The target is holo-[acyl-carrier-protein] synthase from Propionibacteriales, possibly a single domain of it. Enzymes of this family attach the phosphopantetheine arm to acyl carrier protein.

Target sequence: MRLLPGTDIIEIERVHRLIEGGEDAFLARWFTDAERAYCSGKAHPAAHYAARLAAKEAVAKAVRWQWTGPVPWRDIEVLHDEGGAPLVRLTGQVADWAATQSVTVVEISLSHSRQHATAVAIATQG

The binder is a 112-residue nanobody, numbered sequentially along its chain rather than by an antibody scheme.

Starting design: EVQLVESGGGLVQAGGSLRLSCVASGIDFLSFPMAWYRQPPGNERDWVATIVDGSTQYADSVKGRFTVSRDNAKNTLYLQMNSLEPEDTATYYCWDFLLQIWGQGTLVTVSS

Predicted structure:
């Protein structure tokens, strides 16, 4: 059994400007409808979007995604369990890739300050 | 508005070298994964090289001849191209995995 880490940090104001400038096209490329409904319902949507963006990048790194073409970011979905803790669901091409890498479980943890959002992902291999 | 602007292309003799630059404006992208692609005349865009957290990957056709790097202080991605061959003739594009956007491209022509 190997544990493969991935981490990311992103400036919340950067995500805020992308939302304002890129609007629906940016959100649609990265986030599922469920993720958008969740984040846009928050008092400070940019922080929640930034945390999910950091989570998706951390997961892609942890599963050792091959960075040779467009990334189907919507295939990495951040959800919540019954207790409100974040969890990730892999679908489509990312799930297929993870299977080829013998990745069985991916766990995440998220955090943010006023200025930055961060995520860690741990992929269990084998 | 966020833009990627490539430069450094031109006409070069086979065996020569060029250094391409891609400058990000409007936002700092350079901690995020980035790549170079190229589109030969009349063909589809092909992946060339990617940089992720300082780790680099290369297409087999350019391995050993091309080097991708970045300078975060200048918000700039580079592609050093050595031992150029006529088959390297293409419009070169940088790609940002965050926004999944292309730059305008810079033309490289390698004459024999």
């Amino acid at each position: 059994m190997r544990l493969l880490p991935g981490t990311d940090i992103i400036e919340i104001e950067r995500v805020h400007r992308l939302i304002e400038g890129g609007e629906d096209a940016f959100l649609a490329r990265w986030f599922t409808d469920a993720e958008r409904a969740y984040c846009s319902g928050k008092a400070h949507p940019a922080a929640h979007y930034a945390a999910r963006l950091a989570a998706k990048e951390a997961v892609a790194k942890a599963v050792r995604w091959q960075w040779t073409g467009p990334v189907p970011w919507r295939d990495i979905e951040v959800l919540h369990d019954e207790g409100g803790a974040p969890l990730v669901r892999l679908t489509g091409q990312v799930a297929d890739w993870a299977a080829t890498q013998s990745v069985t479980v991916v766990e995440i943890s998220l955090s943010h300050s006023r200025q930055h959002a961060t995520a860690v992902a741990i992929a269990t291999q084998g | 508005e966020v833009q990627l602007v490539e430069s450094g292309g031109g006409l070069v003799q086979a065996g020569g070298s060029l250094r391409l630059s891609c400058v990000a404006s409007g936002i700092d992208f350079l901690s995020f994964p980035m790549a170079w692609y190229r589109q030969p005349p009349g063909n589809e865009r092909d992946w060339v090289a990617t940089i992720v957290d300082g780790s680099t990957q290369y297409a087999d056709s350019v391995k050993g001849r091309f080097t991708v790097s970045r300078d975060n202080a200048k918000n700039t991605l580079y592609l050093q191209m050595n031992s150029l061959e006529p088959e390297d003739t293409a419009t070169y594009y940088c790609w940002d995995f965050l926004l999944q956007i292309w730059g305008q491209g810079t033309l490289v022509t390698v004459s024999s």

The site combines the target's helical residues Arg14, Leu18, Phe26, Arg29, Trp30, Glu57, Lys61 and Trp73 with a loop running from Trp67 to Val71. Initially, the binder's Pro33, Thr50, Val52 and Phe97 gather around target Trp67, while its Leu98 and Leu99 lie against the helices.

Every structure and binding effect here is a model's prediction, not a measurement. Each candidate is compared with the baseline, the best design so far, which begins as the starting sequence.

With D53W+F97W, the modelled interface deteriorates. In CDR2, binder Asp53 trades its salt bridge to target Lys61 for tryptophan packing on Lys61 and Trp67. In CDR3, Trp97 keeps the phenylalanine's contacts and also reaches target Gly69 and Pro70. However, binder Tyr37 loses its hydrogen bond to the target's Gly69 backbone, and binder Leu99 leaves target Phe26. The added aromatic surface apparently does not repay these losses.

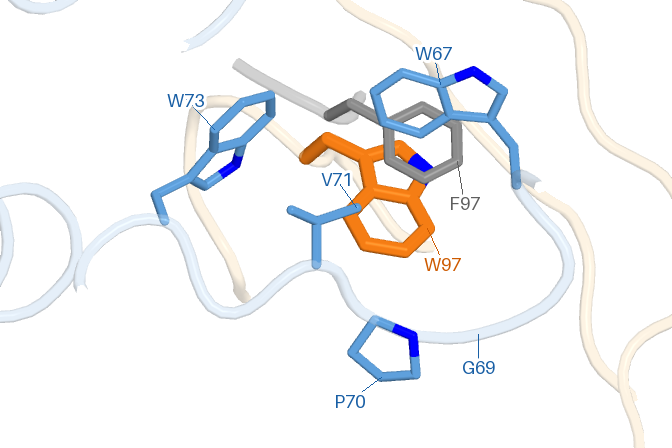
F97W beside target Trp67, Gly69, Pro70, Val71 and Trp73, with the old side chain gray, the new one orange and target residues blue. Throughout, dashed lines are the polar contacts of just the one model drawn; a bond that most other predictions lack is treated as absent in the text.

Predicted affinity is far lower for D53S+Q100Y. Serine cannot form the salt bridge to target Lys61, and tyrosine replaces a CDR3 glutamine that rested on target Arg29 and hydrogen-bonded to the Val71 backbone. The model cannot place this binder reliably, so the new contacts are unknown.

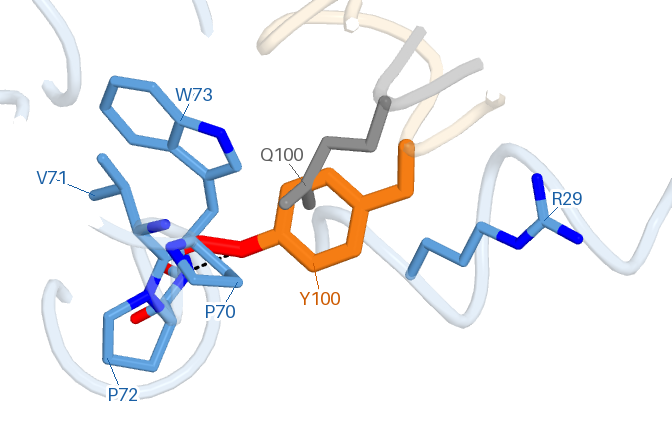
Q100Y with target Arg29, Pro70, Val71, Pro72 and Trp73.

D53Y+F97L is far inferior by the score, and its binding mode is also uncertain. The charge facing target Lys61 is again removed, along with the binder's phenyl ring that lay on target Trp67 and Val71. Leucine may cover that surface less well than a flat ring, but the two effects cannot be separated.

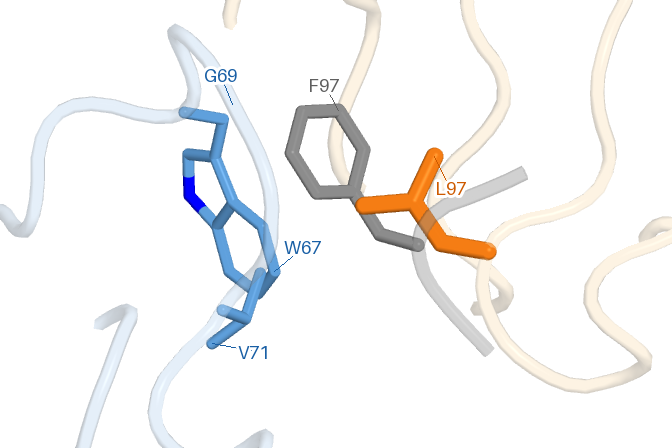
F97L near target Trp67, Gly69 and Val71.

D28S+L98Y lowers predicted affinity. In CDR1, Ser28 preserves the aspartate's backbone hydrogen bond to target Arg14. Binder Tyr98 retains leucine's packing and backbone bond with target Trp30 and extends to Leu18, Phe26 and Leu53, while binder Phe32 loses touch with target Glu57. The contacts do not clearly explain the decline; burying a hydroxyl among apolar residues, or losing an acid near arginine, may contribute.

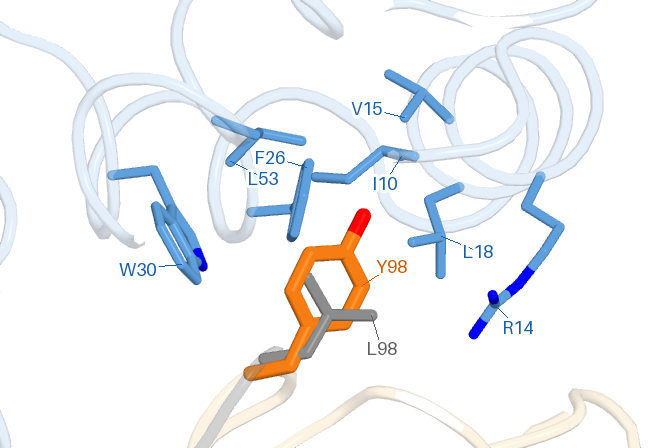
L98Y among target Ile10, Arg14, Val15, Leu18, Phe26, Trp30 and Leu53.

The modelled interface deteriorates sharply with V52A+L98R, leaving no trustworthy arrangement of the complex. Alanine shortens a CDR2 side chain that packed on target Trp67. Arginine brings a charge to the binder position that packed on target Trp30, plausibly a poor match for such a hydrophobic patch.

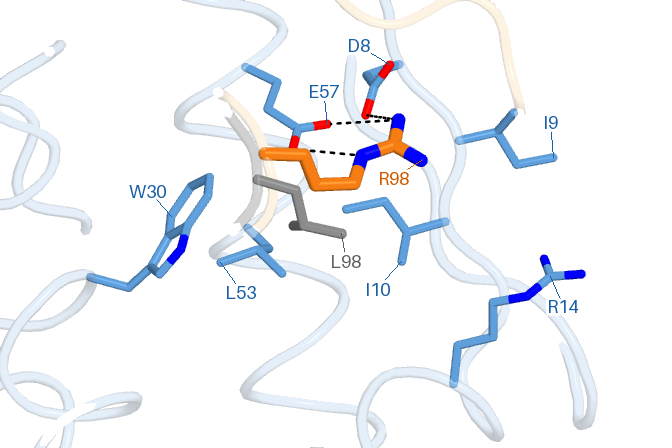
L98R with target Asp8, Ile10, Arg14, Trp30, Leu53 and Glu57.

D28N+L99T is inferior by the score. Binder Asn28 only grazes target Glu11 and Arg14, without the earlier backbone bond. Binder Thr99 keeps its backbone bond to target Arg29 but gives up leucine's packing on Leu18 and Phe26, probably because it is shorter and more polar.

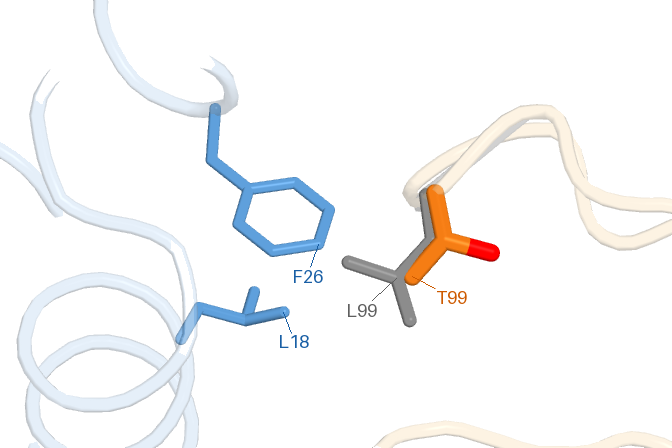
L99T next to target Leu18 and Phe26.

For F32Y+V52F, predicted affinity is lower. Binder Phe32 sat against target Trp30, Glu57 and Trp73, whereas tyrosine lies against Ile10 and Arg14, suggesting that the original spot does not accommodate an added hydroxyl. Binder Phe52 packs on target Trp67 just as valine did, and binder Leu99 comes off target Phe26.

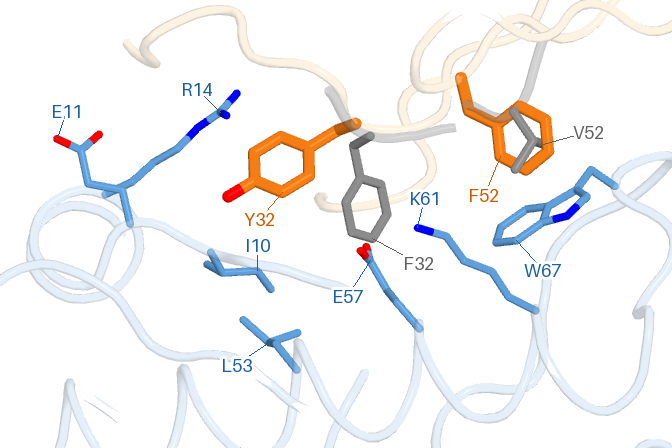
F32Y+V52F with target Ile10, Glu11, Arg14, Leu53, Glu57, Lys61 and Trp67.

With F32A+P33N, the modelled interface improves. Binder Ala32 gives up the ring's packing and has no lasting contact, and binder Leu99 leaves target Phe26. Binder Asn33, however, still packs on target Trp67 and adds a hydrogen bond to Glu57, which proline could not donate. A reasonable inference is that this carboxylate prefers a polar partner to a nearby ring, though neither substitution is tested alone. Both are carried forward in the new baseline.

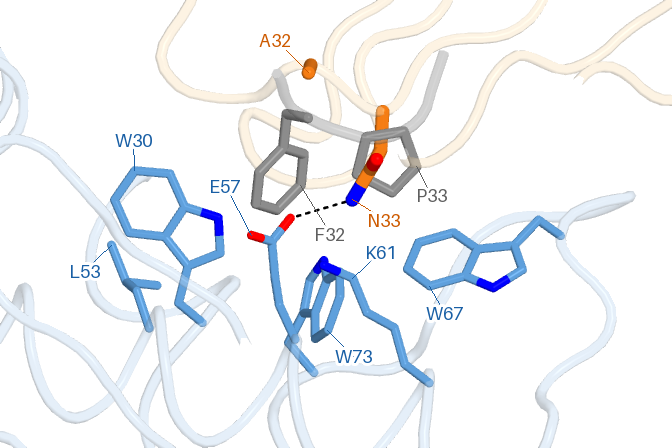
P33N+F32A with target Trp30, Leu53, Glu57, Lys61, Trp67 and Trp73.

F29E+D53S gives lower predicted affinity than this baseline. Binder Phe29 only brushed target Arg14; glutamate makes a backbone bond to it but brings negative charge close to target Glu11. Binder Ser53 avoids the aspartate's like-charge approach to target Asp8, yet reduces the Lys61 salt bridge to a hydrogen bond. Binder Leu98 gains packing on target Arg14, but Asn33 loses its bond to target Glu57 and Thr50 its packing on target Trp67. Poorer charge matching is a plausible cause.

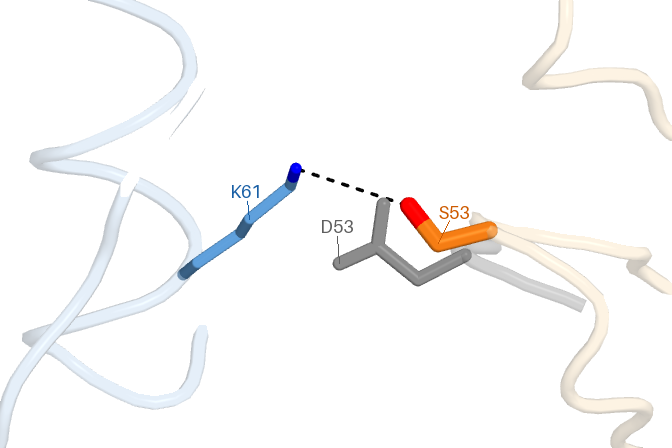
D53S facing target Lys61.

L30Q+S31N leaves the modelled interface essentially unchanged. Binder Leu30 and Ser31 had only glancing contact with target Arg14 and Glu57, respectively. Gln30 has no consistent partner and Asn31 just brushes target Ile9, so little seems to be lost or gained at these CDR1 positions. The baseline stays.

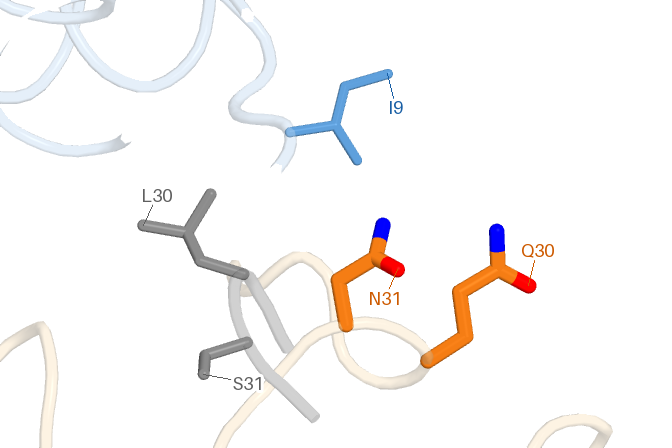
S31N+L30Q near target Ile9, with the old binder laid onto the new pose.

I27E+F29Y is about equal to the baseline by the score. Binder position 27 exchanges a faint contact with target Leu18 for one with Arg17. Binder Tyr29 makes a backbone bond to target Arg14, which also gains a hydrogen bond from binder Ser31 and packing from Leu98. These additions bring no clear predicted benefit, and the substitutions are not kept.

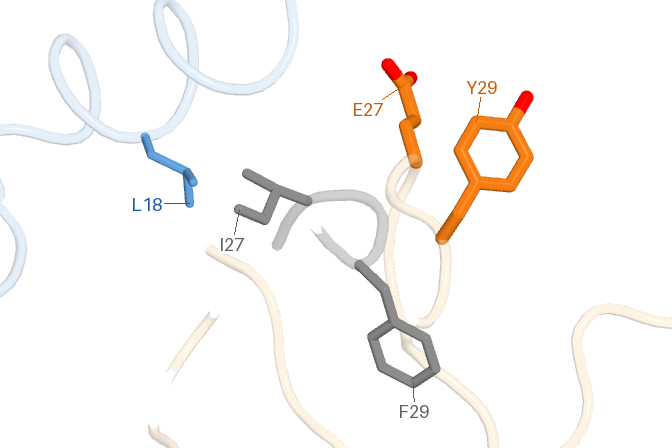
F29Y+I27E with target Leu18.

Predicted affinity falls steeply with L30I+T50I. Binder Ile30 loses what was only a marginal contact with target Arg14. In CDR2, Ile50 packs on target Trp67 and Thr68 but lacks the hydroxyl for threonine's hydrogen bond to the Trp67 backbone. Binder Asn33 also slips off Trp67, although Leu99 gains packing on target Trp30. Since position 30 tolerates glutamine, the missing hydrogen bond is the likelier cause.

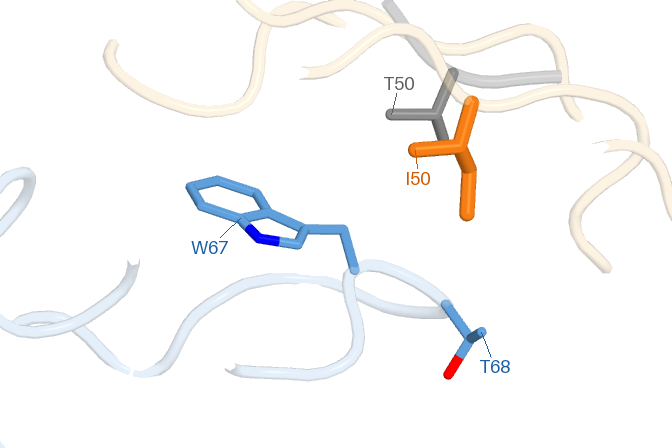
T50I against target Trp67 and Thr68.

With L30A+L99W, the modelled interface deteriorates greatly. Binder Ala30 has no persistent contact. Leu99 lightly touched target Leu18, Arg29 and Trp30, whereas tryptophan packs on Arg14, Leu18 and Phe26. The binder shifts on the target, and its Asn33 loses packing on target Trp67. The large ring seems to fit only by displacing the rest of the interface.

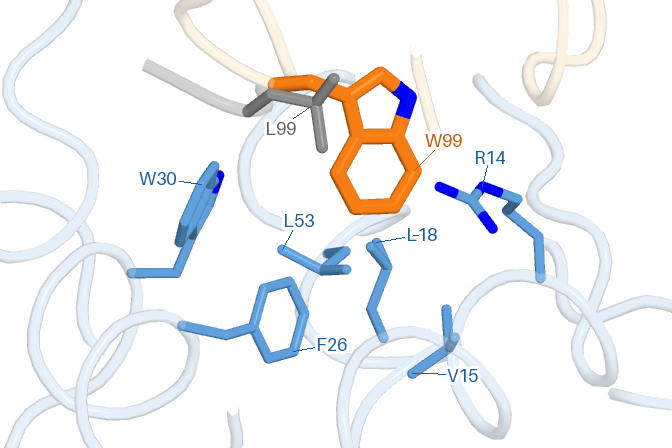
L99W among target Arg14, Val15, Leu18, Phe26, Trp30 and Leu53.

F29W+V52Y leaves predicted affinity about the same. Binder Trp29 packs properly on target Arg14, and Tyr52 adds target Lys61 to valine's contact with Trp67. Meanwhile binder Asn33 loses both its bond to target Glu57 and its packing on Trp67. Gains and losses may cancel, and the baseline is retained.

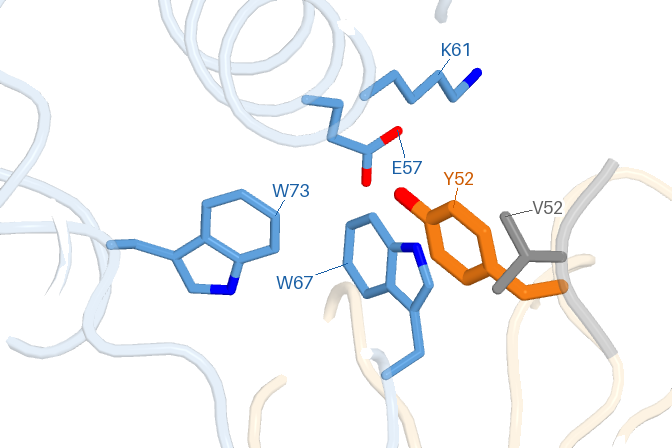
V52Y with target Glu57, Lys61, Trp67 and Trp73.

D28Q+D53Q is far inferior by the score. In this baseline, binder Asp28 forms a salt bridge with target Arg17, and Asp53 with target Lys61. Gln28 finds no stable partner, while Gln53 merely packs on the lysine. Neutral amides apparently cannot stand in for these charge pairs, even though the like-charge approach to target Asp8 disappears.

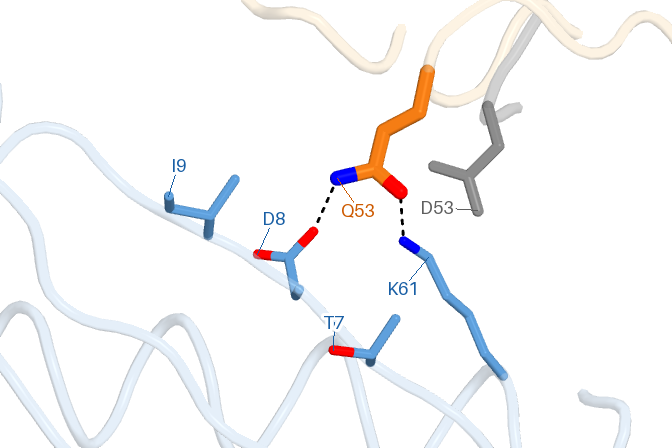
D53Q near target Thr7, Asp8, Ile9 and Lys61.

G54D+Q57Y makes predicted affinity much higher. Neither new CDR2 residue holds a steady contact with the target; before, Gly54 had none and Gln57 only skimmed target Thr68. The gains appear elsewhere: binder Asp28 packs on target Arg14 and forms a salt bridge with it, and binder Leu99 returns to target Phe26. Local contacts do not explain this, though an indirect effect on loop shape or seating is possible. Both substitutions join the baseline.

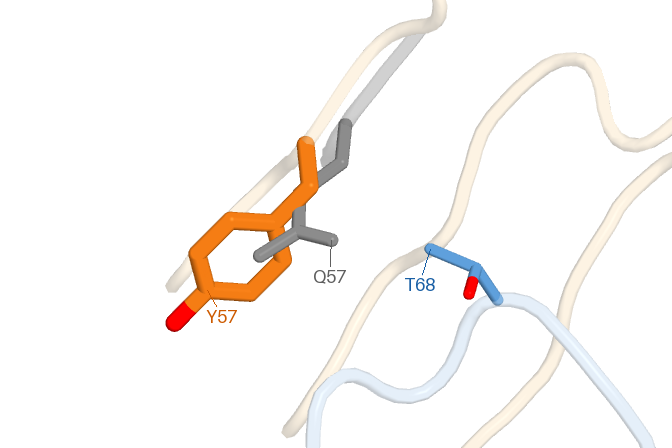
Q57Y beside target Thr68.

The modelled interface deteriorates severely with L98Y+L99E, and no dependable pose emerges. In the baseline, binder Leu98 packs on target Glu57 and Trp73, and Leu99 on Phe26, with backbone bonds to Trp30 and Arg29, respectively. A bulkier ring next to a carboxylate probably suits this largely hydrophobic surface poorly.

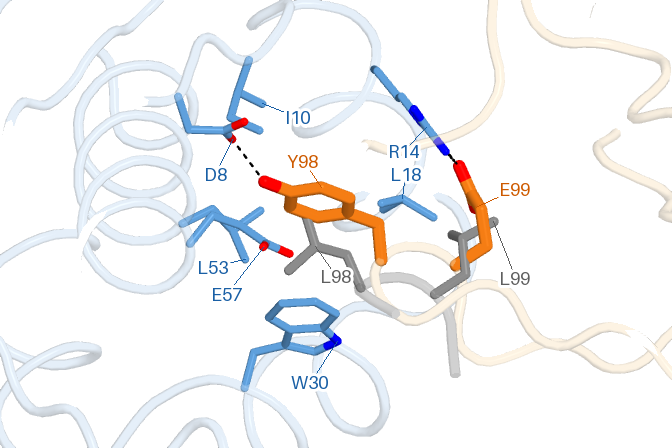
L98Y+L99E with target Asp8, Ile10, Arg14, Leu18, Trp30, Leu53 and Glu57.

The best design overall is F32A+P33N+G54D+Q57Y. It is far superior to the start by the score, and its interface is predicted with confidence.

Final design: EVQLVESGGGLVQAGGSLRLSCVASGIDFLSANMAWYRQPPGNERDWVATIVDDSTYYADSVKGRFTVSRDNAKNTLYLQMNSLEPEDTATYYCWDFLLQIWGQGTLVTVSS

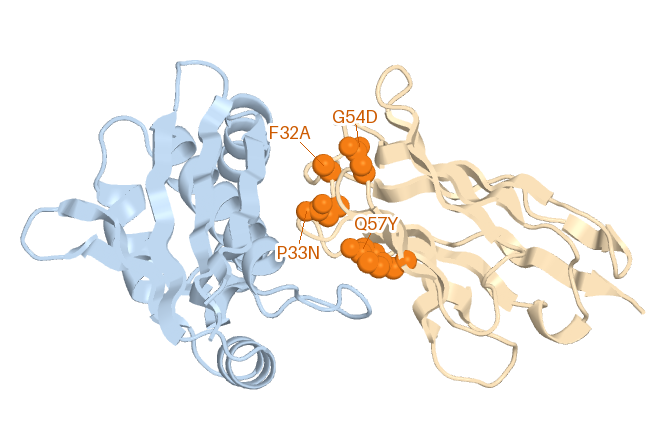
The whole final complex, with the target pale blue, the binder pale orange and side chains that differ from the start as orange spheres.

Because substitutions come in pairs, the preferences of single positions remain inferences. The predictions favor a CDR3 with moderately sized hydrophobic side chains: Phe97 on target Trp67, Leu98 against target Glu57 and Trp73, and Leu99 on target Phe26. Its backbone also hydrogen-bonds to target Arg29, Trp30 and Trp73, and binder Gln100 bonds to the target's Val71 backbone. Every candidate altering positions 97 to 100 is inferior by the score, even when it adds packing.

Along the target's loop, the predictions favor the hydroxyl of binder Thr50 for the Trp67 backbone, with valine or a tolerated tyrosine at position 52 covering that tryptophan. Binder Tyr37, Trp47 and Trp95 also hold the loop, but are never varied. Acids are favored at binder positions 28 and 53, facing the target's Arg14 or Arg17 and its Lys61. So are a small residue at 32 with a hydrogen-bond donor at 33 near target Glu57, and the Asp54 and Tyr57 pair, whose benefit appears indirect. Binder positions 27 and 29 to 31 accept some variation.

The changes the predictions disfavor are neutralizing those two acids, placing an acid near target Glu11, removing the hydroxyl at binder position 50, and putting charge or bulky rings in place of the binder's Leu98 and Leu99.